Side chain changes in a minibinder for a Methanosarcina HD/PDEase domain-containing protein

The target is an HD/PDEase domain-containing protein from Methanosarcina.

Target sequence: MNSINMTIRQAIEFGTKAHADQLDDAGNNYFMAHCWQVYEIIKILYPEDFELQAASLLHDTLEYTDTTYKNLVTTFGEDVANLVREVTHERKEDDTGWYFPHLHSIRGVVLKFADRTSNLSRMEGVWDAEKIEKYIKKSKFWQSEDI

Starting binder sequence: SKKRELLEELINYEKIGFIKFLKFLLQEENEESESDYKTSEEIDDLAYELLDKLKEAGKDGDNEKAFQITKQYFDNDKTPYTIVLFHNKYFGIL

Modelled complex:
Amino acid sequence: MNSINMTIRQAIEFGTKAHADQLDDAGNNYFMAHCWQVYEIIKILYPEDFELQAASLLHDTLEYTDTTYKNLVTTFGEDVANLVREVTHERKEDDTGWYFPHLHSIRGVVLKFADRTSNLSRMEGVWDAEKIEKYIKKSKFWQSEDI
Amino acid sequence: SKKRELLEELINYEKIGFIKFLKFLLQEENEESESDYKTSEEIDDLAYELLDKLKEAGKDGDNEKAFQITKQYFDNDKTPYTIVLFHNKYFGIL
Repeated sequence: MNSINMTIRQAIEFGTKAHADQLDDAGNNYFMAHCWQVYEIIKILYPEDFELQAASLLHDTLEYTDTTYKNLVTTFGEDVANLVREVTHERKEDDTGWYFPHLHSIRGVVLKFADRTSNLSRMEGVWDAEKIEKYIKKSKFWQSEDI
Repeated sequence: SKKRELLEELINYEKIGFIKFLKFLLQEENEESESDYKTSEEIDDLAYELLDKLKEAGKDGDNEKAFQITKQYFDNDKTPYTIVLFHNKYFGIL
């Protein structure tokens, strides 16, 4: 921890608390199984972009926890909060797939792609057909011309 | 099986995302190279060309070949390494 950026230390503490009771489909702690994996991918790609790294740790806090956009701004600033919002959908069971009206930046697309990579690596042998079908509907967002 | 068919459908959608990922990285490189500016259409062509070459290298399971191919598009080793790593996650196991 001594070499870890302060923003990253704060993101780890925040994300650990926000996802404390959440498990993934295999029964693992969600933050350590998924959010950490996304962070590791982003850290390899952008080892000096600490805001993007923090956003990777926090990327599901708006989606799955009581965390608000204002909470993120207050603790991490607008850059981190906006990145998390970019990768947070606005509608859940839309026949056109998930809708990401804020997803537009290179950093946001890379973050979303890292998020999808983690999910794909963890789904085989764990997810049932119904969950995979729902995830396919989410994957239609890649067709959006706004990205 | 049903799950295999669903996974193949899913991967086809994720391929669209991978092309966008390649386009973004190539566009970033283009913006850093002021003397060799490329149009959006040229970036699209490069992205598809790279994907096709990665597919051919993947048939042989040759990660070194895939890396050397990708290096031809970028002035650094990190970006090619990352592209090959992501490609293997999505497509190299097919």

All structures and binding effects here are computed predictions, so experiments might show something different.

The first mutant makes the change L6E in the starting binder, our initial reference. L6, in helix 1, rests against target residues A129, E133 and I136. In this variant, predicted recognition of the target is poorer than in the reference. No reliable bound structure emerges, but glutamate probably sacrifices hydrophobic contact while bringing a like charge near the target's E133.

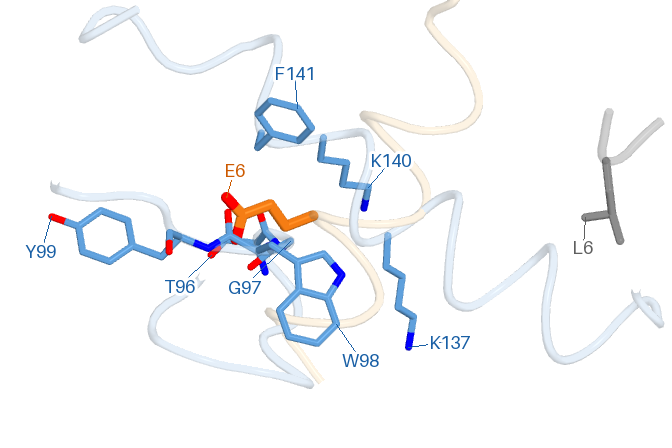
L6E is overlaid on the reference pose with target residues including W98, K137 and K140, the old side chain in gray, the new in orange and the target's in blue. Throughout, dashed lines are the polar contacts of just the one model drawn; the discussion ignores those that don't recur across predictions.

The next mutant pairs L6M with I16K, replacing a helix 1 isoleucine that touches the target's W142. With both, the binder is expected to bind less avidly than the reference. Its placement is uncertain, and either the more flexible methionine or the loss of a hydrophobic neighbor for W142 could be responsible.

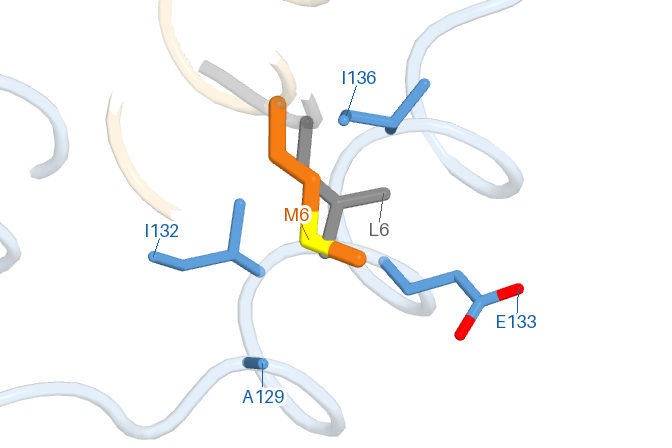
L6M is shown with target residues A129, I132, E133 and I136.

F18D replaces a helix 1 ring that lies against the target's F113. If the binder acquires it, the modelled complex is less stable than the reference. The new contacts are unclear, though a short, charged aspartate seems a poor partner for an aromatic surface.

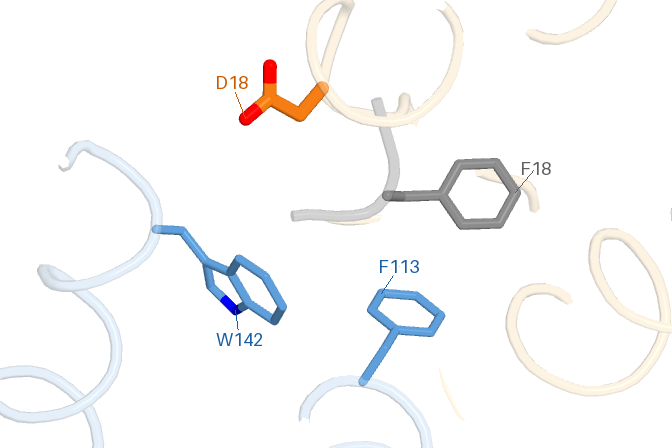
F18D is overlaid on the reference pose beside target residues F113 and W142.

L10M and Y13S come together in helix 1. L10 nestles among the target's L120, M123, Y135 and I136, while Y13 covers its I136, S139, K140 and Q143. The pair compromises predicted affinity relative to the reference. There is no dependable structure to inspect. Serine would cover much less surface than tyrosine, but methionine may also cost something.

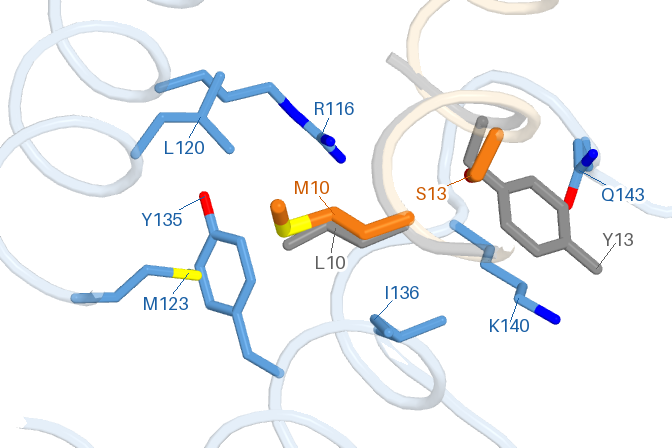
L10M and Y13S are shown with target residues including L120, Y135, I136 and K140.

K3W replaces a helix 1 lysine that touches the target's I132 and hydrogen-bonds to its backbone at W127. Per the model, binding moves downward from the reference. The mutant cannot be placed with confidence, so loss of that bond is only a plausible explanation.

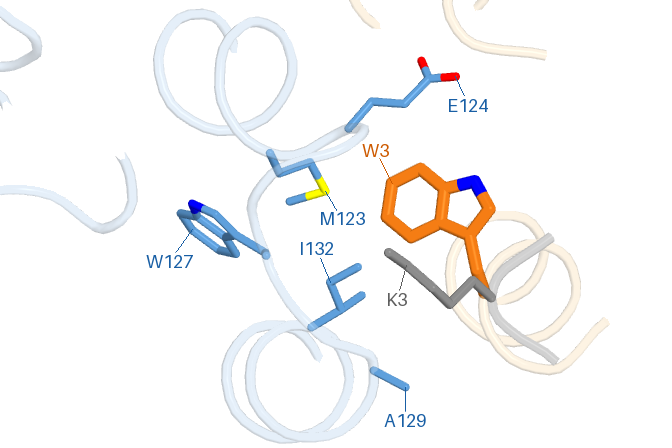
K3W is shown with target residues including W127, A129 and I132.

In helix 4, F86M replaces a ring that contacts the target's I41, L45, F113 and T117. Adding it is predicted to make binding tighter, and this mutant becomes the reference. Methionine keeps those partners except L45, while the binder's E28 and K89 now reach the target's Y46 and S121, respectively. A flexible hydrophobic chain may let the surrounding helices settle more comfortably.

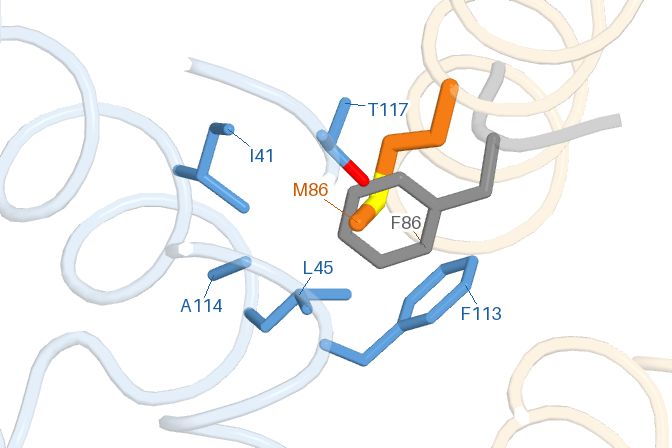
F86M is shown with target residues I41, L45, F113, A114 and T117.

I16W enlarges the binder residue beside the target's W142. In this variant, computed recognition is poorer than in the reference. Tryptophan keeps that contact and reaches the target's Q143, but the binder's K20 loses its hydrogen bond to the W142 backbone. The extra bulk may disturb more than it adds.

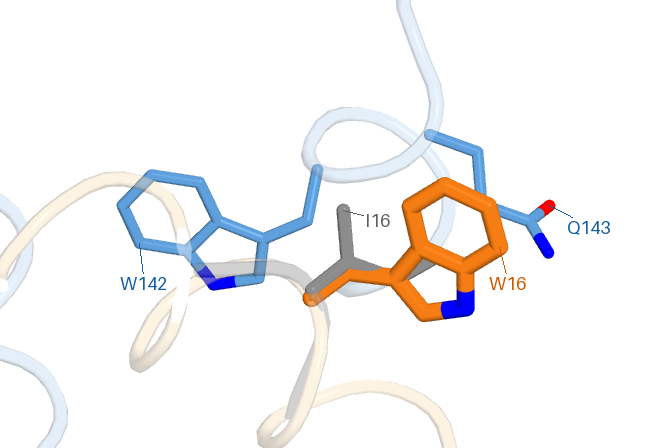
I16W is shown with target residues W142 and Q143.

E14M replaces a helix 1 glutamate that forms a salt bridge with the target's R116, touches its L120 and hydrogen-bonds to its S139 and W142. With this change, the binder is expected to bind far less avidly than the reference. No trustworthy pose results, but methionine cannot replace those polar interactions, which likely explains the drop.

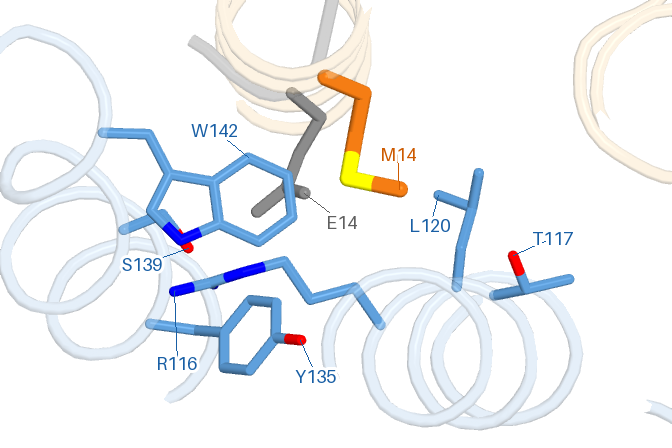
E14M is shown with target residues including R116, L120, S139 and W142.

G17F puts a ring where helix 1 only grazes the target's F113 and W142. If the binder acquires it, the predicted complex is far less stable than the reference. The resulting geometry is uncertain. Glycine may be what lets the helix lie close, leaving no room for phenylalanine.

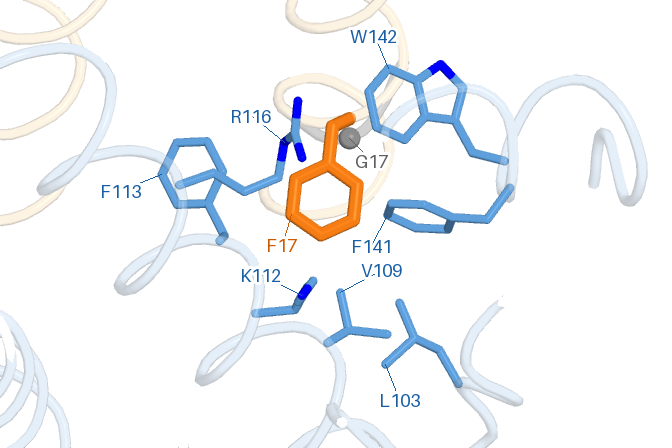
G17F is shown with target residues including V109, F113 and W142.

The next mutant combines F24I and T82V. F24, in helix 1, contacts the target's I106 and V109, and T82, in helix 4, meets its L45. The pair greatly boosts predicted affinity and joins F86M in the reference. Both positions keep their partners, with I24 adding the target's V110 and V82 its I44, although the binder's K20 loses its bond to the target's W142 backbone. Branched hydrophobic side chains seem to suit these aliphatic patches, but the credit cannot be divided.

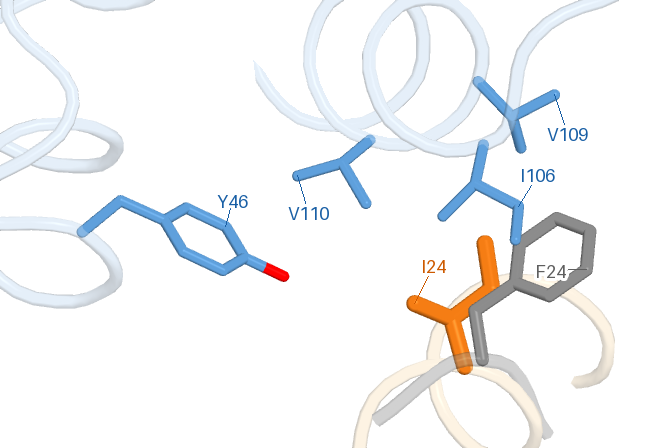
F24I is shown with target residues Y46, I106, V109 and V110.

E14M now comes with K78Q. E14 pairs with the target's R116, while K78, in helix 4, only skims its I44, L45 and P47. Modelled binding moves sharply downward from the reference. M14 still touches R116 but has no salt bridge or hydrogen bonds, Q78 brushes I44, and the binder's Y13, I16 and K20 lose contacts. Given its earlier result alone, E14M is the likely cause.

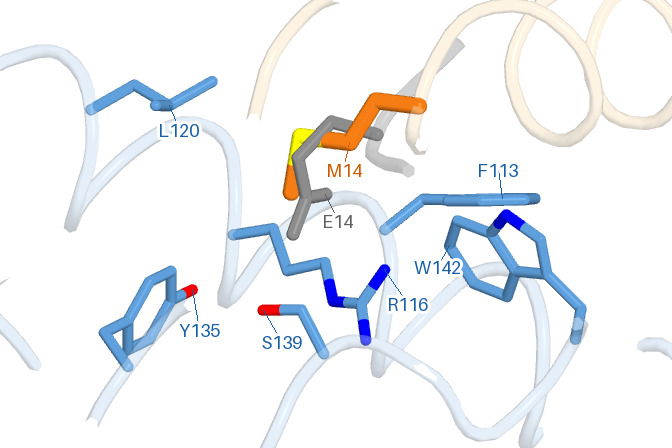
E14M is shown with target residues including F113, R116, S139 and W142.

K23L, K78Q and Y90N arrive together. K23, in helix 1, has no lasting target contact, K78 is peripheral, and Y90, in helix 4, by now only brushes the target's T117 and L120. Adding all three is expected to make binding much weaker than the reference. Neither L23 nor N90 engages the target, and Q78 just grazes its Y46. The binder shifts, gaining some contacts while its E9 and Y13 leave the target's I136. The contacts do not reveal which change drives this.

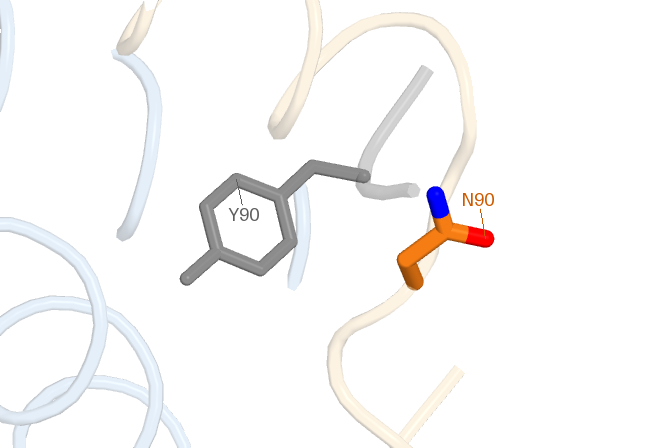
Y90N is shown with the old binder overlaid on the new pose and no target residue close enough to draw.

L6F and L7T alter adjacent helix 1 leucines. L6 lies against the target's A129, E133 and I136, and L7 against its M123 and I132. In this variant, predicted recognition is far poorer than in the reference. F6 makes only glancing contact, T7 has no steady partner, and the binder's K3 loses its bond to the target's W127 backbone. A bulky ring and a small polar residue apparently cannot reproduce the leucines' fit.

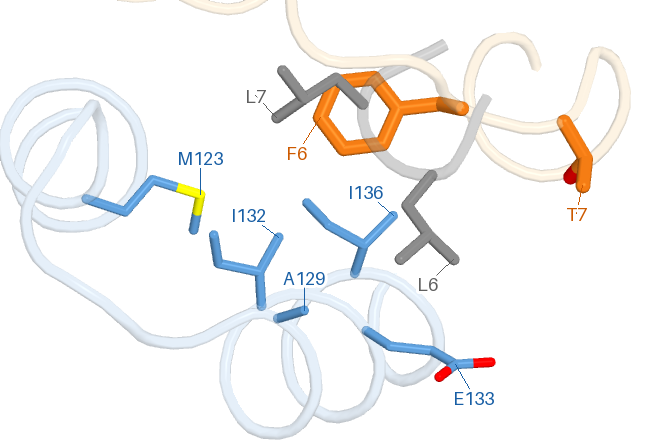
L6F and L7T are shown with target residues M123, A129, I132, E133 and I136.

Another mutant combines K2R, F18W and Y90N. K2, in helix 1, forms a salt bridge with the target's E133, F18 meets its F113, and Y90 sits loosely by its T117 and L120. With these changes, the model suggests the binder may well bind more avidly, and all three enter the reference. R2 keeps the salt bridge, W18 stays against F113, and N90 hydrogen-bonds to T117, though the binder's E14 loses its bond to the target's S139. The broader ring or the new bond could help, but no change is isolated, and Y90N also appears in a mutant that fares badly.

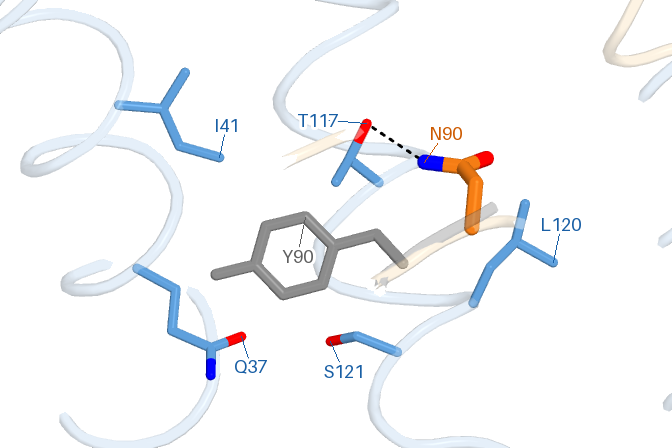
Y90N is shown with target residues Q37, I41, T117, L120 and S121.

R2F replaces the arginine paired with the target's E133. If the binder acquires it, the computed complex is about as stable as before, and the reference keeps R2. Phenylalanine finds no steady partner, suggesting that this salt bridge at the helix tip contributes little.

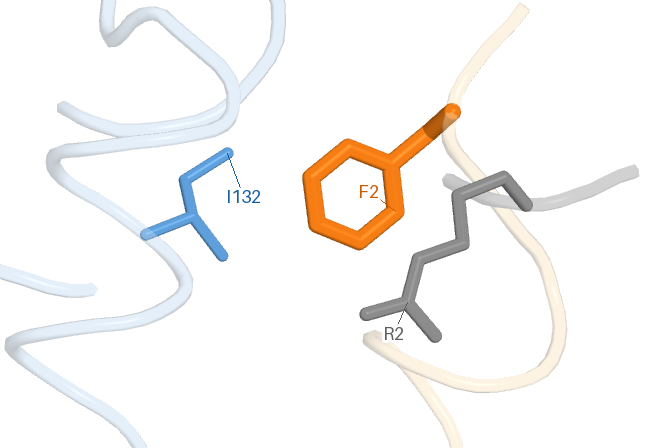
R2F is shown near target residue I132, with the old binder overlaid on the new pose.

E9K, V82T and M86Q span helices 1 and 4. E9 touches the target's I136, V82 its I44 and L45, and M86 its I41, F113, A114 and T117. The combination severely compromises predicted affinity relative to the reference. K9 and Q86 make only faint contact and T82 loses L45, although the binder's I83 and H87 gain contacts. Polar groups on a largely hydrophobic patch are a likely cause, and the charge reversal may contribute.

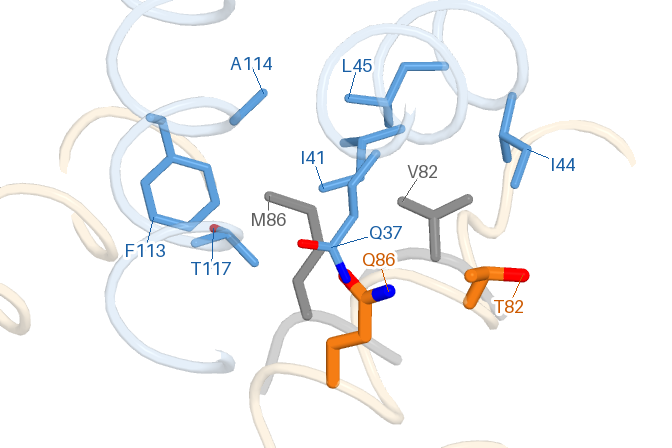
M86Q and V82T are shown with target residues including I41, I44, L45 and F113.

E28F is paired with K78V. E28, in helix 1, leans on the target's Y46 and hydrogen-bonds to it, while K78 lies at the interface's edge. Per the model, binding moves steeply downward from the reference. No reliable arrangement emerges. Losing the bond to Y46 is a reasonable suspect, but K78V cannot be excluded.

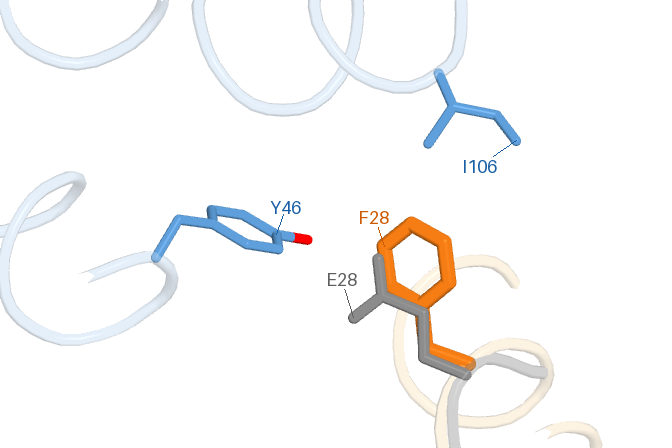
E28F is overlaid on the reference pose beside target residues Y46 and I106.

The best design overall carries K2R, F18W, F24I, T82V, F86M and Y90N. It is predicted to bind far better than the start, and its interface is modelled with confidence.

Final binder sequence: SRKRELLEELINYEKIGWIKFLKILLQEENEESESDYKTSEEIDDLAYELLDKLKEAGKDGDNEKAFQITKQYFDNDKTPYVIVLMHNKNFGIL

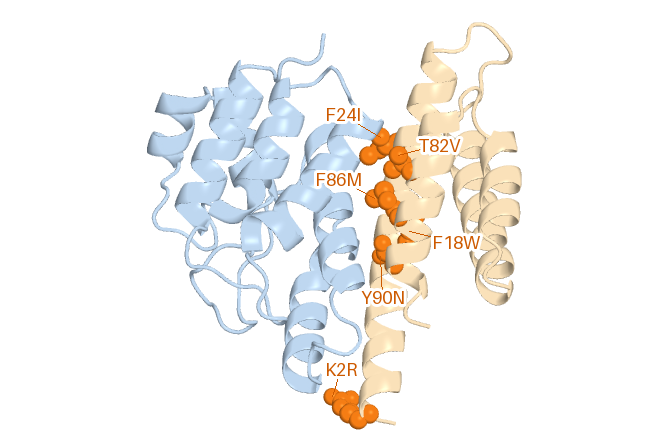
The whole final complex is shown with the target in pale blue, the binder in pale orange and the side chains that differ from the start as orange spheres.

The predictions favor a mostly hydrophobic binder face on helices 1 and 4, with glutamate at position 14 as a polar anchor for the target's R116 and W142. In helix 1, they favor keeping K3, leucines at 6, 7 and 10, and Y13 along the target surface around M123 and I136. Further on, they favor isoleucine at 16, glycine at 17 and an aromatic ring at 18 against the target's F113. Methionine suits binder position 86, near the target's I41, and I24 and V82 together suit its aliphatic patches. Support for the hydrogen bonds from the binder's E28 and N90 is less direct, as it is for any position changed only in combination, and position 2 appears tolerant.

The predictions argue against acidic residues at binder positions 6 and 18, large rings at 3, 16 and 17, making 82 and 86 polar, and trading the polar interactions of E14 for hydrophobic contact.